Walking a three-helix minibinder across a SinR family protein

The target is a SinR family protein from Prevotella, and the sequence shown may be only one domain of it. The surface covered by the binder is built mostly from two loops, with the start of a helix, part of another helix and one strand residue at its edges. It mixes exposed aromatic rings with charged side chains of both signs, so a binder has to offer greasy surface and well-placed charge side by side.

Target sequence: MNKLFIISYDLNSIDKDYNGLYQAIKELAPNAWKHPLESLWCISVDENYTANMIFEKLKQAIDSDDRLFIVDITKADRQGWLARDFWSWIKEL

The binder is a minibinder of 90 residues folded into three helices.

Starting design: SFNLSKKDKKLLKKIKKLAKKMIKLIKKMFKLKKNGASFSEVLAVLKQARYYFRQATKLIMKIKNPEAKNETMFDIFDIYQAAMDILYAN

The predicted pose of the binder on its target:
Amino acid sequence: MNKLFIISYDLNSIDKDYNGLYQAIKELAPNAWKHPLESLWCISVDENYTANMIFEKLKQAIDSDDRLFIVDITKADRQGWLARDFWSWIKEL
Amino acid sequence: SFNLSKKDKKLLKKIKKLAKKMIKLIKKMFKLKKNGASFSEVLAVLKQARYYFRQATKLIMKIKNPEAKNETMFDIFDIYQAAMDILYAN
């Protein structure tokens, strides 16, 4: 049974190329990611993942003044004003 | 399938024109990506689409019919999400 996580961030380095962060997120869930907000991804991963495991992997790709927040939302109450494509994807998980 | 005022119909026409501009830019993004353009180059085109997205959402908020407002907002969200998907795809 897969878990659903949100990954949210503030990226503060004006000149930094954050492609490494984006690739690290996609590598966690290469066929099961969505990017519904400018600063928020949603990924579906194996049930053995924890928020800390994801954090430790992504922390390597950010600077000390960046901020990162990760939440398991598998069984959370969820609502938002987002694209229908995102909600359809959520329902199929 | 809504009873729309003349004002709401005029708003929807303007929003459709903005949506077409966004779609044209999304096609440009896709072509750039396919041709090996850098992340920064594709992002620059997304920022142009974001401008039209913001104009569209402002007009949508003026729609009085609540069902038309919601459906149009979701349509615009879906279009902008396609741009985001292209930018971040491998």

Structures and outcomes alike are computed, not measured: a model generated each interface, and scoring those interfaces gave the predicted effect on binding.

On the target, one loop runs from W33 to E38 and the other from Q79 to A83, leading into a helix that begins with R84 and D85. Y22 and K26 sit on another helix, and W41 on a strand. Helix 3 of the binder does most of the work. Its F77 packs against the target's W81, L82 and A83, M73 touches W81, and F74 lies on R84. The acids E71, D75 and D78 all pair with that same R84. Further along, Y80 hydrogen-bonds to the target's E38, M84 packs on H35 and E38, and Y88 nestles among Y22, W33, H35 and W41. Helix 2 adds F39 against Y22 and R50 in a salt bridge with E38.

Trial 1 makes two replacements on helix 3, Y80→L and M84→L. The pair ranks lower than the starting design, which remains the best design so far. Before the change, Y80 hydrogen-bonds to the target's E38 and M84 packs on H35 and E38. The model gives no trustworthy placement for the new leucines, so their contacts can't be read. One plausible factor is that leucine cannot make tyrosine's hydrogen bond, but the two replacements are not separated here.

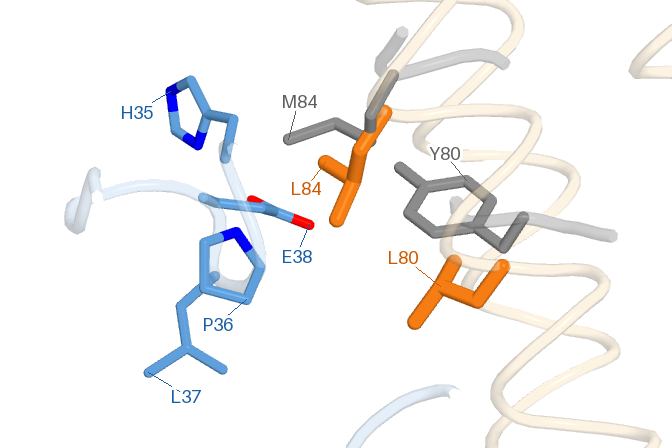
Close-up of Y80→L and M84→L, with the old side chains gray, the new ones orange and the target's H35, P36, L37 and E38 blue. Each close-up shows one of several predicted models, with close polar atoms joined by dashes; a bond that most other predictions lack is treated as absent in the text.

Trial 2 combines M73→E and M84→Q on helix 3 with N90→L at the binder's last residue. The trio ranks lower, and none of it is kept. In the best design so far, M73 packs on the target's W81, M84 covers H35 and E38, and N90 hydrogen-bonds to K26. The new pose is too uncertain to say what replaces these contacts. Putting polar or charged groups where two methionines had been greasy may be part of the cost, though no single replacement can be blamed.

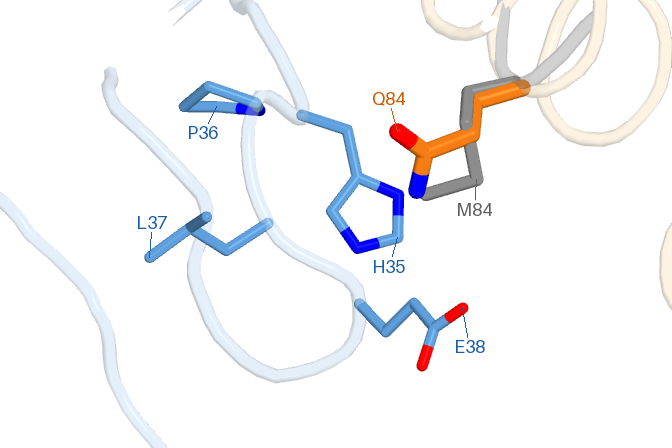
Close-up of M84→Q beside the target's H35, P36, L37 and E38.

Trial 3 tests Y80→F alone, in the middle of helix 3. It ranks about level with the best design so far and is not carried forward. The tyrosine's hydrogen bond to the target's E38 disappears, while the phenylalanine ring packs on the same residue. The likely reading is that the ring's packing makes up for the lost hydroxyl.

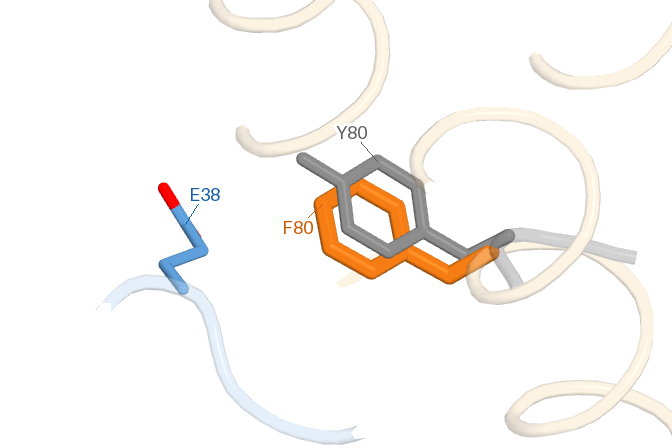
Close-up of Y80→F beside the target's E38.

Trial 4 pairs Q81→E with Y88→W, both on helix 3. Together they rank lower, so glutamine and tyrosine stay. Q81 had been hydrogen-bonding to the backbone of the target's H35 and packing on A83, while Y88 had been packed among Y22, W33, H35 and W41. The modelled placement of the new side chains is not reliable enough to interpret. Tryptophan is bulkier than tyrosine and may crowd that pocket, but the added charge at 81 could matter just as much.

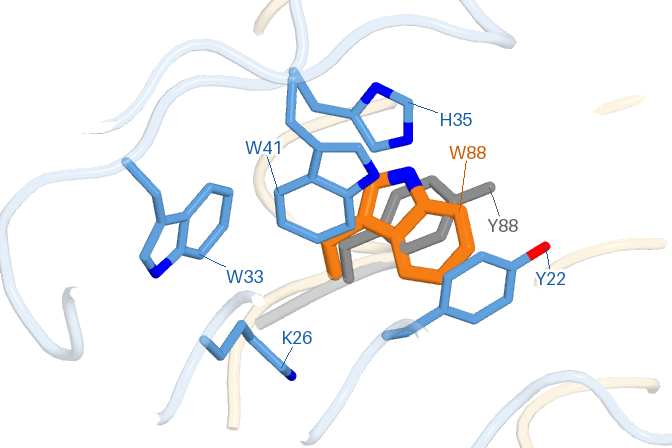
Close-up of Y88→W among the target's Y22, K26, W33, H35 and W41.

Trial 5 brings E71→Y and Y80→E, again on helix 3. The two rank about the same as the best design so far, and neither is adopted. E71 gives up its salt bridge with the target's R84, and the new tyrosine only grazes that arginine. E80 finds no lasting partner. Elsewhere, Q81 loses its hydrogen bond to the backbone of H35 and M84 its packing on E38, while R50 now packs on E38 and the binder's D85 forms a salt bridge with K34. These gains may offset the losses.

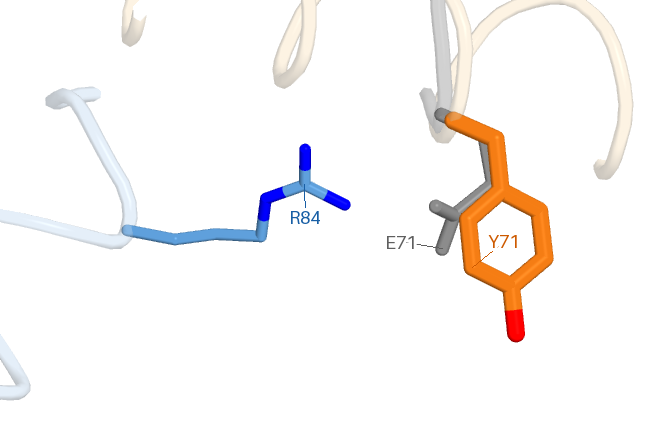
Close-up of E71→Y beside the target's R84.

Trial 6 changes a single loop residue next to the binder's end, A89→G. It ranks higher and becomes the best design so far, so G89 is carried forward. The contacts do not explain why: residue 89 sits only at the fringe of the target's K26 and W33 both before and after. Two contacts are even lost nearby, D78's hydrogen bond to the backbone of the target's D85 and Y88's packing on W33. Glycine's extra flexibility could help the chain end settle, but that is a guess.

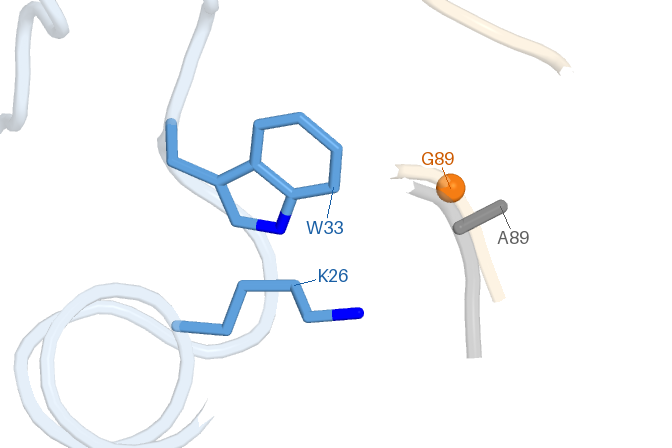
Close-up of A89→G near the target's K26 and W33.

Trial 7 makes one replacement on helix 2, F39→T. It ranks lower, and F39 is retained. The phenylalanine had packed on the target's Y22; where the threonine goes is not modelled with any certainty. The simplest inference is that a small, partly polar side chain cannot cover Y22 as an aromatic ring does.

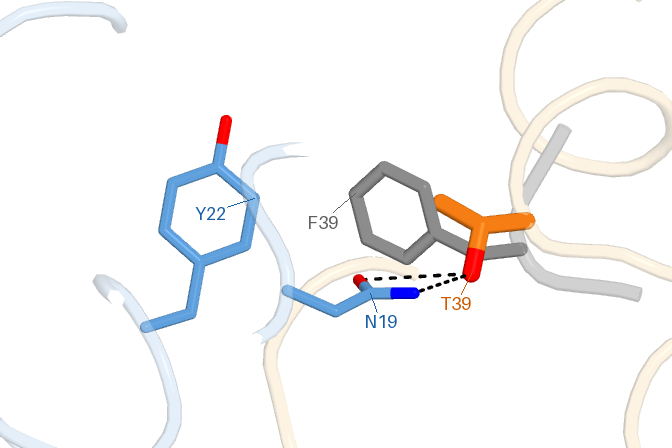
Close-up of F39→T beside the target's N19 and Y22.

Trial 8 replaces F77→L, at the center of helix 3's contact with the target's second loop. This ranks far higher and gives a new best design so far, now carrying G89 and L77. The leucine still packs on W81 and L82, though it no longer reaches A83. Around it, N70 gains a hydrogen bond to W81, and F74 now packs on W81 too. The smaller side chain probably leaves room for its neighbors to approach that tryptophan.

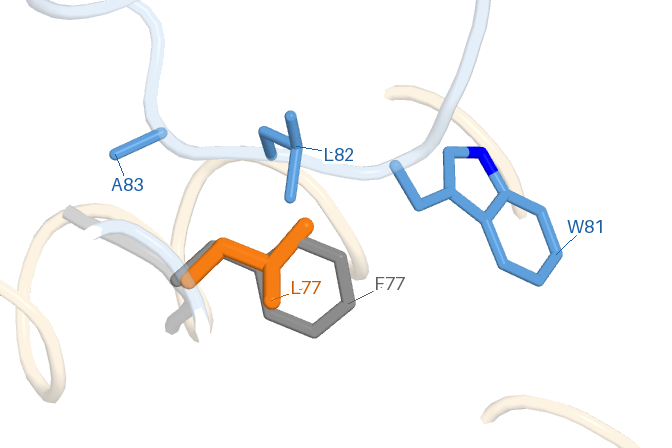
Close-up of F77→L against the target's W81, L82 and A83.

Trial 9 puts F74→N and L77→M together, one helical turn apart. The pair ranks far lower and is dropped. M77 keeps the packing on the target's W81 and L82 that L77 had. N74, by contrast, holds on to R84 but loses F74's packing on W81 and L82, and E71's salt bridge with R84 goes as well. Swapping an aromatic ring for a small polar group is the more visible loss, although the methionine may contribute.

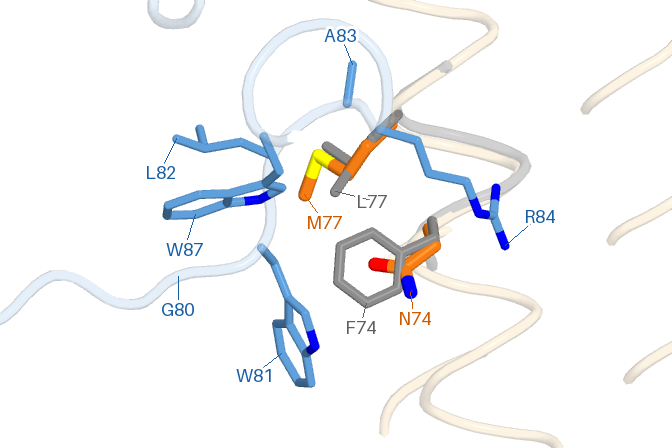
Close-up of F74→N and L77→M near the target's G80, W81, L82, A83, R84 and W87.

Trial 10 is F74→Y alone. It ranks about the same, and F74 stays in the best design so far. The tyrosine packs on the target's W81, L82 and R84 just as the phenylalanine did. Keeping the aromatic ring seems to keep the interaction.

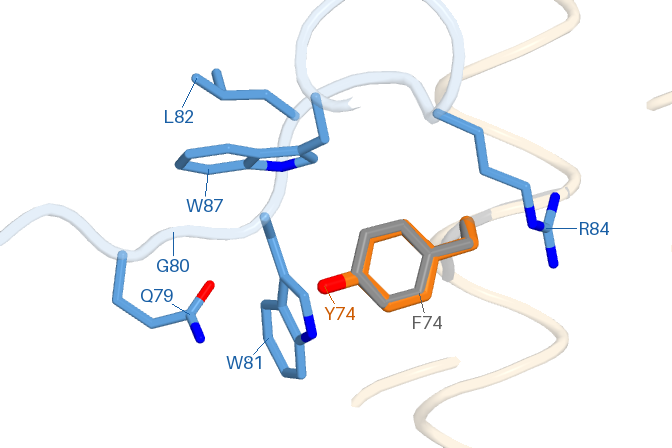
Close-up of F74→Y among the target's Q79, G80, W81, L82, R84 and W87.

Trial 11 moves to helix 1 with L32→M. There is no real change in rank, and the leucine is kept. Neither side chain has a steady contact with the target, and one greasy residue simply takes another's place, so a small effect is unsurprising.

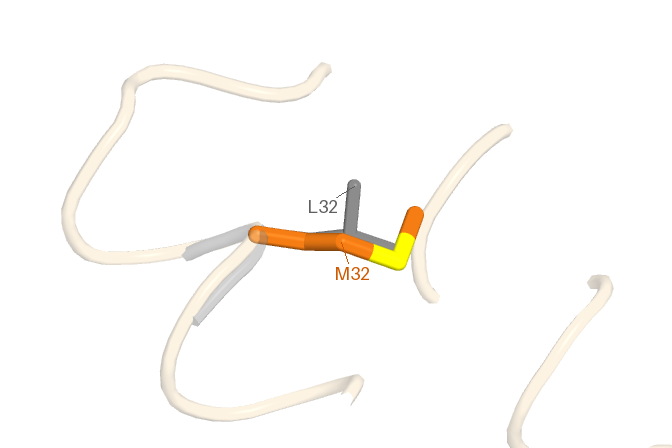
Close-up of L32→M, with no target residue near enough to be drawn.

Trial 12 joins V42→L and T57→Q on helix 2 with Y80→F on helix 3. The set ranks higher, and all three enter the best design so far. Positions 42 and 57 have no steady contact with the target before or after. At 80, the hydrogen bond to E38 is lost while the packing on it remains. Y80→F made no difference alone in the earlier background, so the gain cannot be assigned to it, and the contacts do not show where it comes from.

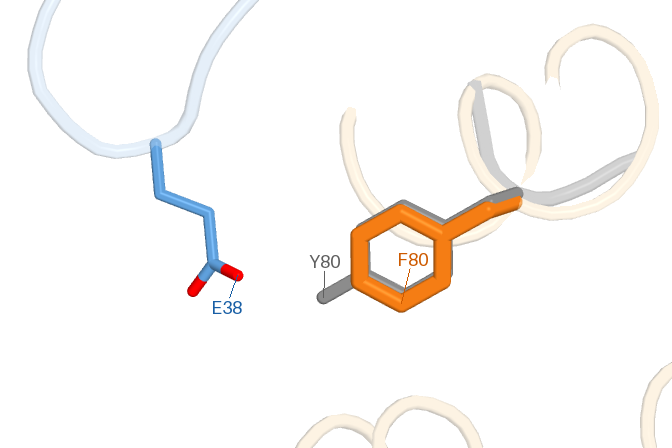
Close-up of Y80→F beside the target's E38, from the set that also includes V42→L and T57→Q.

Trial 13 repeats F74→Y, now in this newer background. Again it ranks about the same, and it is not adopted. The ring keeps its packing on the target's W81, L82 and R84, and the tyrosine side chain adds a hydrogen bond to the backbone of G80. That extra bond brings no visible predicted benefit by itself, perhaps because the ring's packing already dominates here.

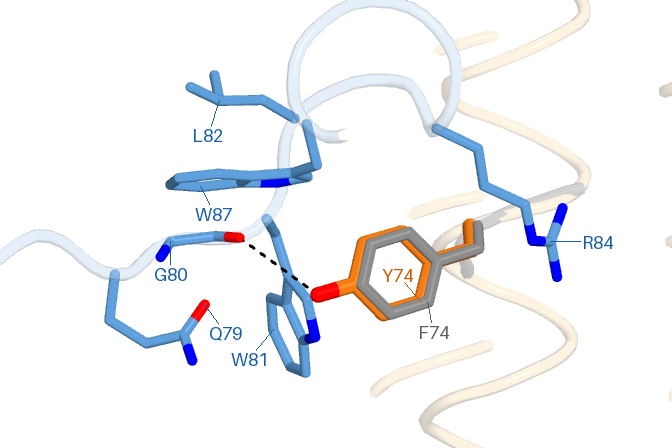
Close-up of F74→Y in the newer background, with the target's Q79, G80, W81, L82, R84 and W87.

Trial 14 changes three helix 3 residues at once: F74→L, D75→S and L77→M. The trio ranks far lower, and nothing is kept. L74 still touches the target's R84 but no longer packs on W81 or L82. S75 merely brushes R84, where D75 had formed a salt bridge, while M77 retains its packing on W81 and L82. Losing both an aromatic ring and a negative charge plausibly hurts, but the shares cannot be divided.

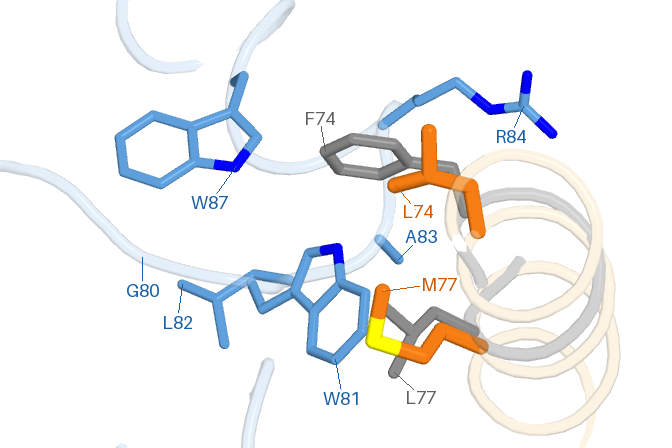
Close-up of F74→L and L77→M near the target's G80, W81, L82, A83, R84 and W87.

Trial 15 pairs F74→Y with L77→V. The two rank higher and are both carried into the best design so far. Y74 packs on the target's W81, L82 and R84 and hydrogen-bonds to the backbone of G80, while V77 touches W81, L82 and also A83. Since F74→Y alone left this same background level, the gain points to the compact valine, or to the two working together.

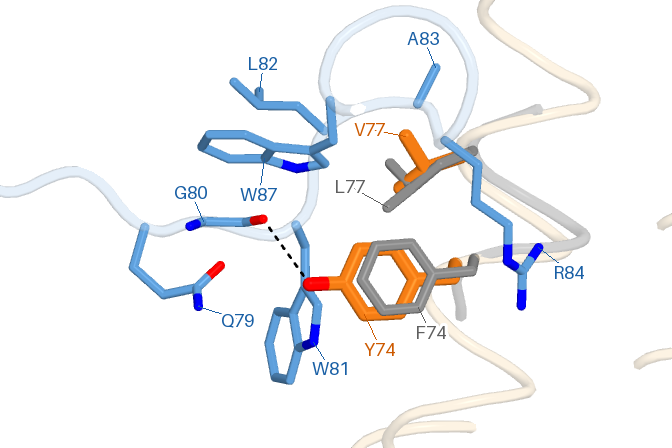
Close-up of F74→Y and L77→V among the target's Q79, G80, W81, L82, A83, R84 and W87.

Trial 16 combines R50→V on helix 2, D78→Q on helix 3 and N90→A at the chain's end. It ranks far lower, and the best design so far is unchanged. V50 and A90 have no steady contact, so R50's salt bridge with the target's E38 and N90's packing on W33 are gone. Q78 hydrogen-bonds to the target's R84 backbone and to D85, but, being neutral, it cannot keep D78's salt bridge with R84. R54 also loses its salt bridge with E38, Y74 its packing on L82 and F80 its packing on E38. Lost charge pairing is a likely theme, with no single culprit.

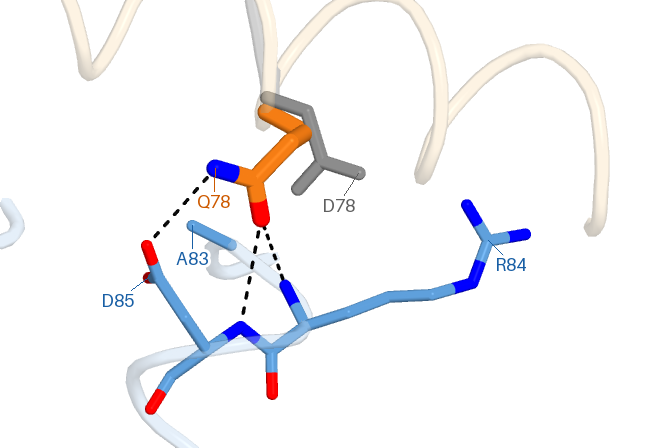
Close-up of D78→Q beside the target's A83, R84 and D85.

Trial 17 tests Y74→K alone. It ranks lower, and Y74 remains. The lysine still packs on the target's R84, but the contacts with W81 and L82 and the hydrogen bond to G80's backbone vanish, as does R54's salt bridge with E38. A positive, non-aromatic side chain is probably a poor substitute for a ring beside a tryptophan and an arginine.

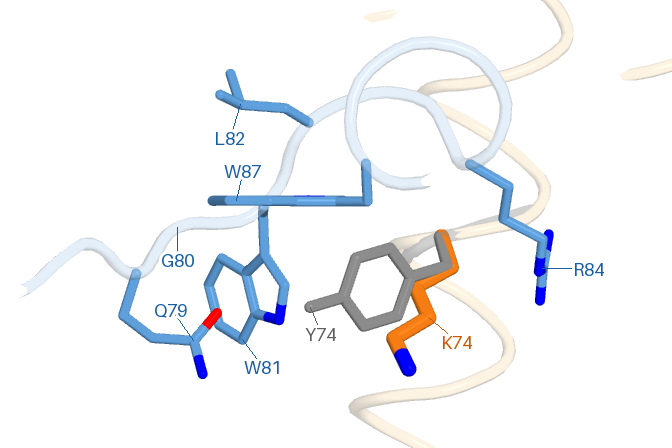
Close-up of Y74→K near the target's Q79, G80, W81, L82, R84 and W87.

Trial 18 makes D78→Y and M84→I together on helix 3. They rank far lower, and both original residues stay. Y78 does no more than skim the target's A83, giving up D78's salt bridge and hydrogen bond at R84. I84 keeps the packing on H35 and E38. Q81 gains contact with P36, but R54 loses E38, Y74 loses L82 and D75 loses its salt bridge with R84. Removing the negative charge at 78 is the likelier cause, though the pair was not split.

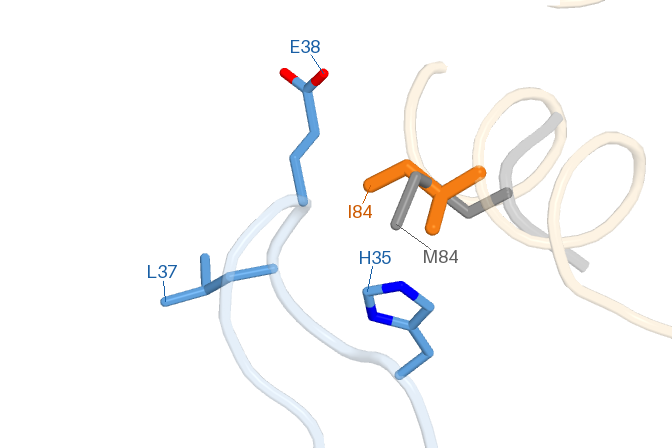
Close-up of M84→I beside the target's H35, L37 and E38.

Trial 19 ends the series at the chain's end with G89→A and N90→D. The pair ranks about the same as the best design so far and is not adopted. A89 stays at the edge of the target's K26. D90 forms a salt bridge with K26 but gives up N90's packing on W33, and that exchange may roughly balance.

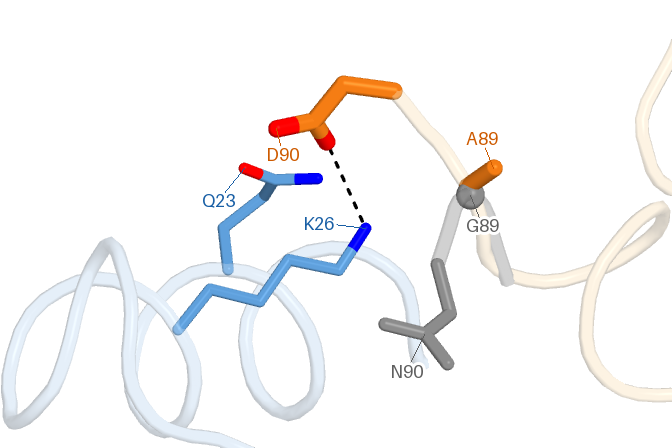
Close-up of G89→A and N90→D near the target's Q23 and K26, with the old binder laid onto the new pose.

The overall best is therefore the design from trial 15, which ranks far higher than the starting design. It carries six replacements: V42→L, T57→Q, F74→Y, F77→V, Y80→F and A89→G.

Final design: SFNLSKKDKKLLKKIKKLAKKMIKLIKKMFKLKKNGASFSELLAVLKQARYYFRQAQKLIMKIKNPEAKNETMYDIVDIFQAAMDILYGN

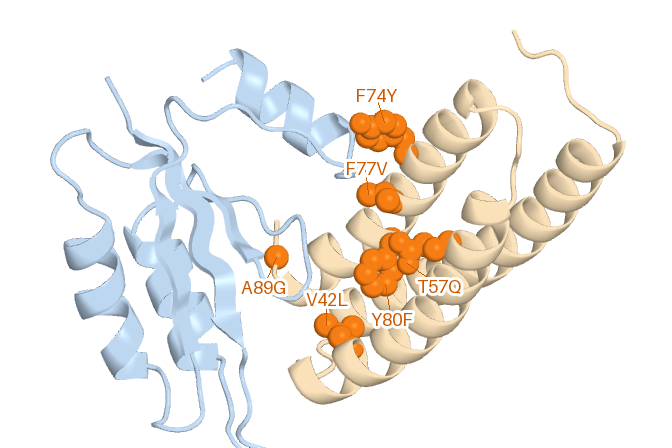
The whole final complex, with the target pale blue, the binder pale orange and the side chains that differ from the start as orange spheres.

What does this target want from a binder? The predictions favor a helix whose middle fits closely against the target's W81 and L82. Position 77 there does best with a compact greasy side chain: leucine ranks well above phenylalanine, and valine does better still when paired with Y74. Methionine appears only in combinations that fall far behind, so it is suspect rather than condemned. Position 74 calls for an aromatic ring. Phenylalanine and tyrosine are interchangeable on their own, lysine is worse, and asparagine and leucine appear only in poor combinations.

Next to that patch, the target's R84 invites negative charge. D75 and D78 both pair with it in the final design, and every set that removes either one ranks far lower, though always alongside other changes. E71 pairs with R84 too, but seems less critical, since a pair of replacements that removed it held level. The target's E38 asks for the opposite charge, supplied by R50 and R54 on helix 2, and also accepts the ring of F80. At that position the tyrosine hydroxyl appears dispensable.

At the edges, F39 is worth keeping as an aromatic cover for the target's Y22. M84 and Y88 remain the safer choices against H35 and its surroundings, because every set that changed them ranks lower, even if their own shares are unknown. The chain's end is more forgiving: G89 helped when introduced, yet returning to alanine together with N90→D cost nothing visible. Overall, the predictions favor avoiding bulk at 77, loss of the ring at 74 and loss of negative charge facing R84.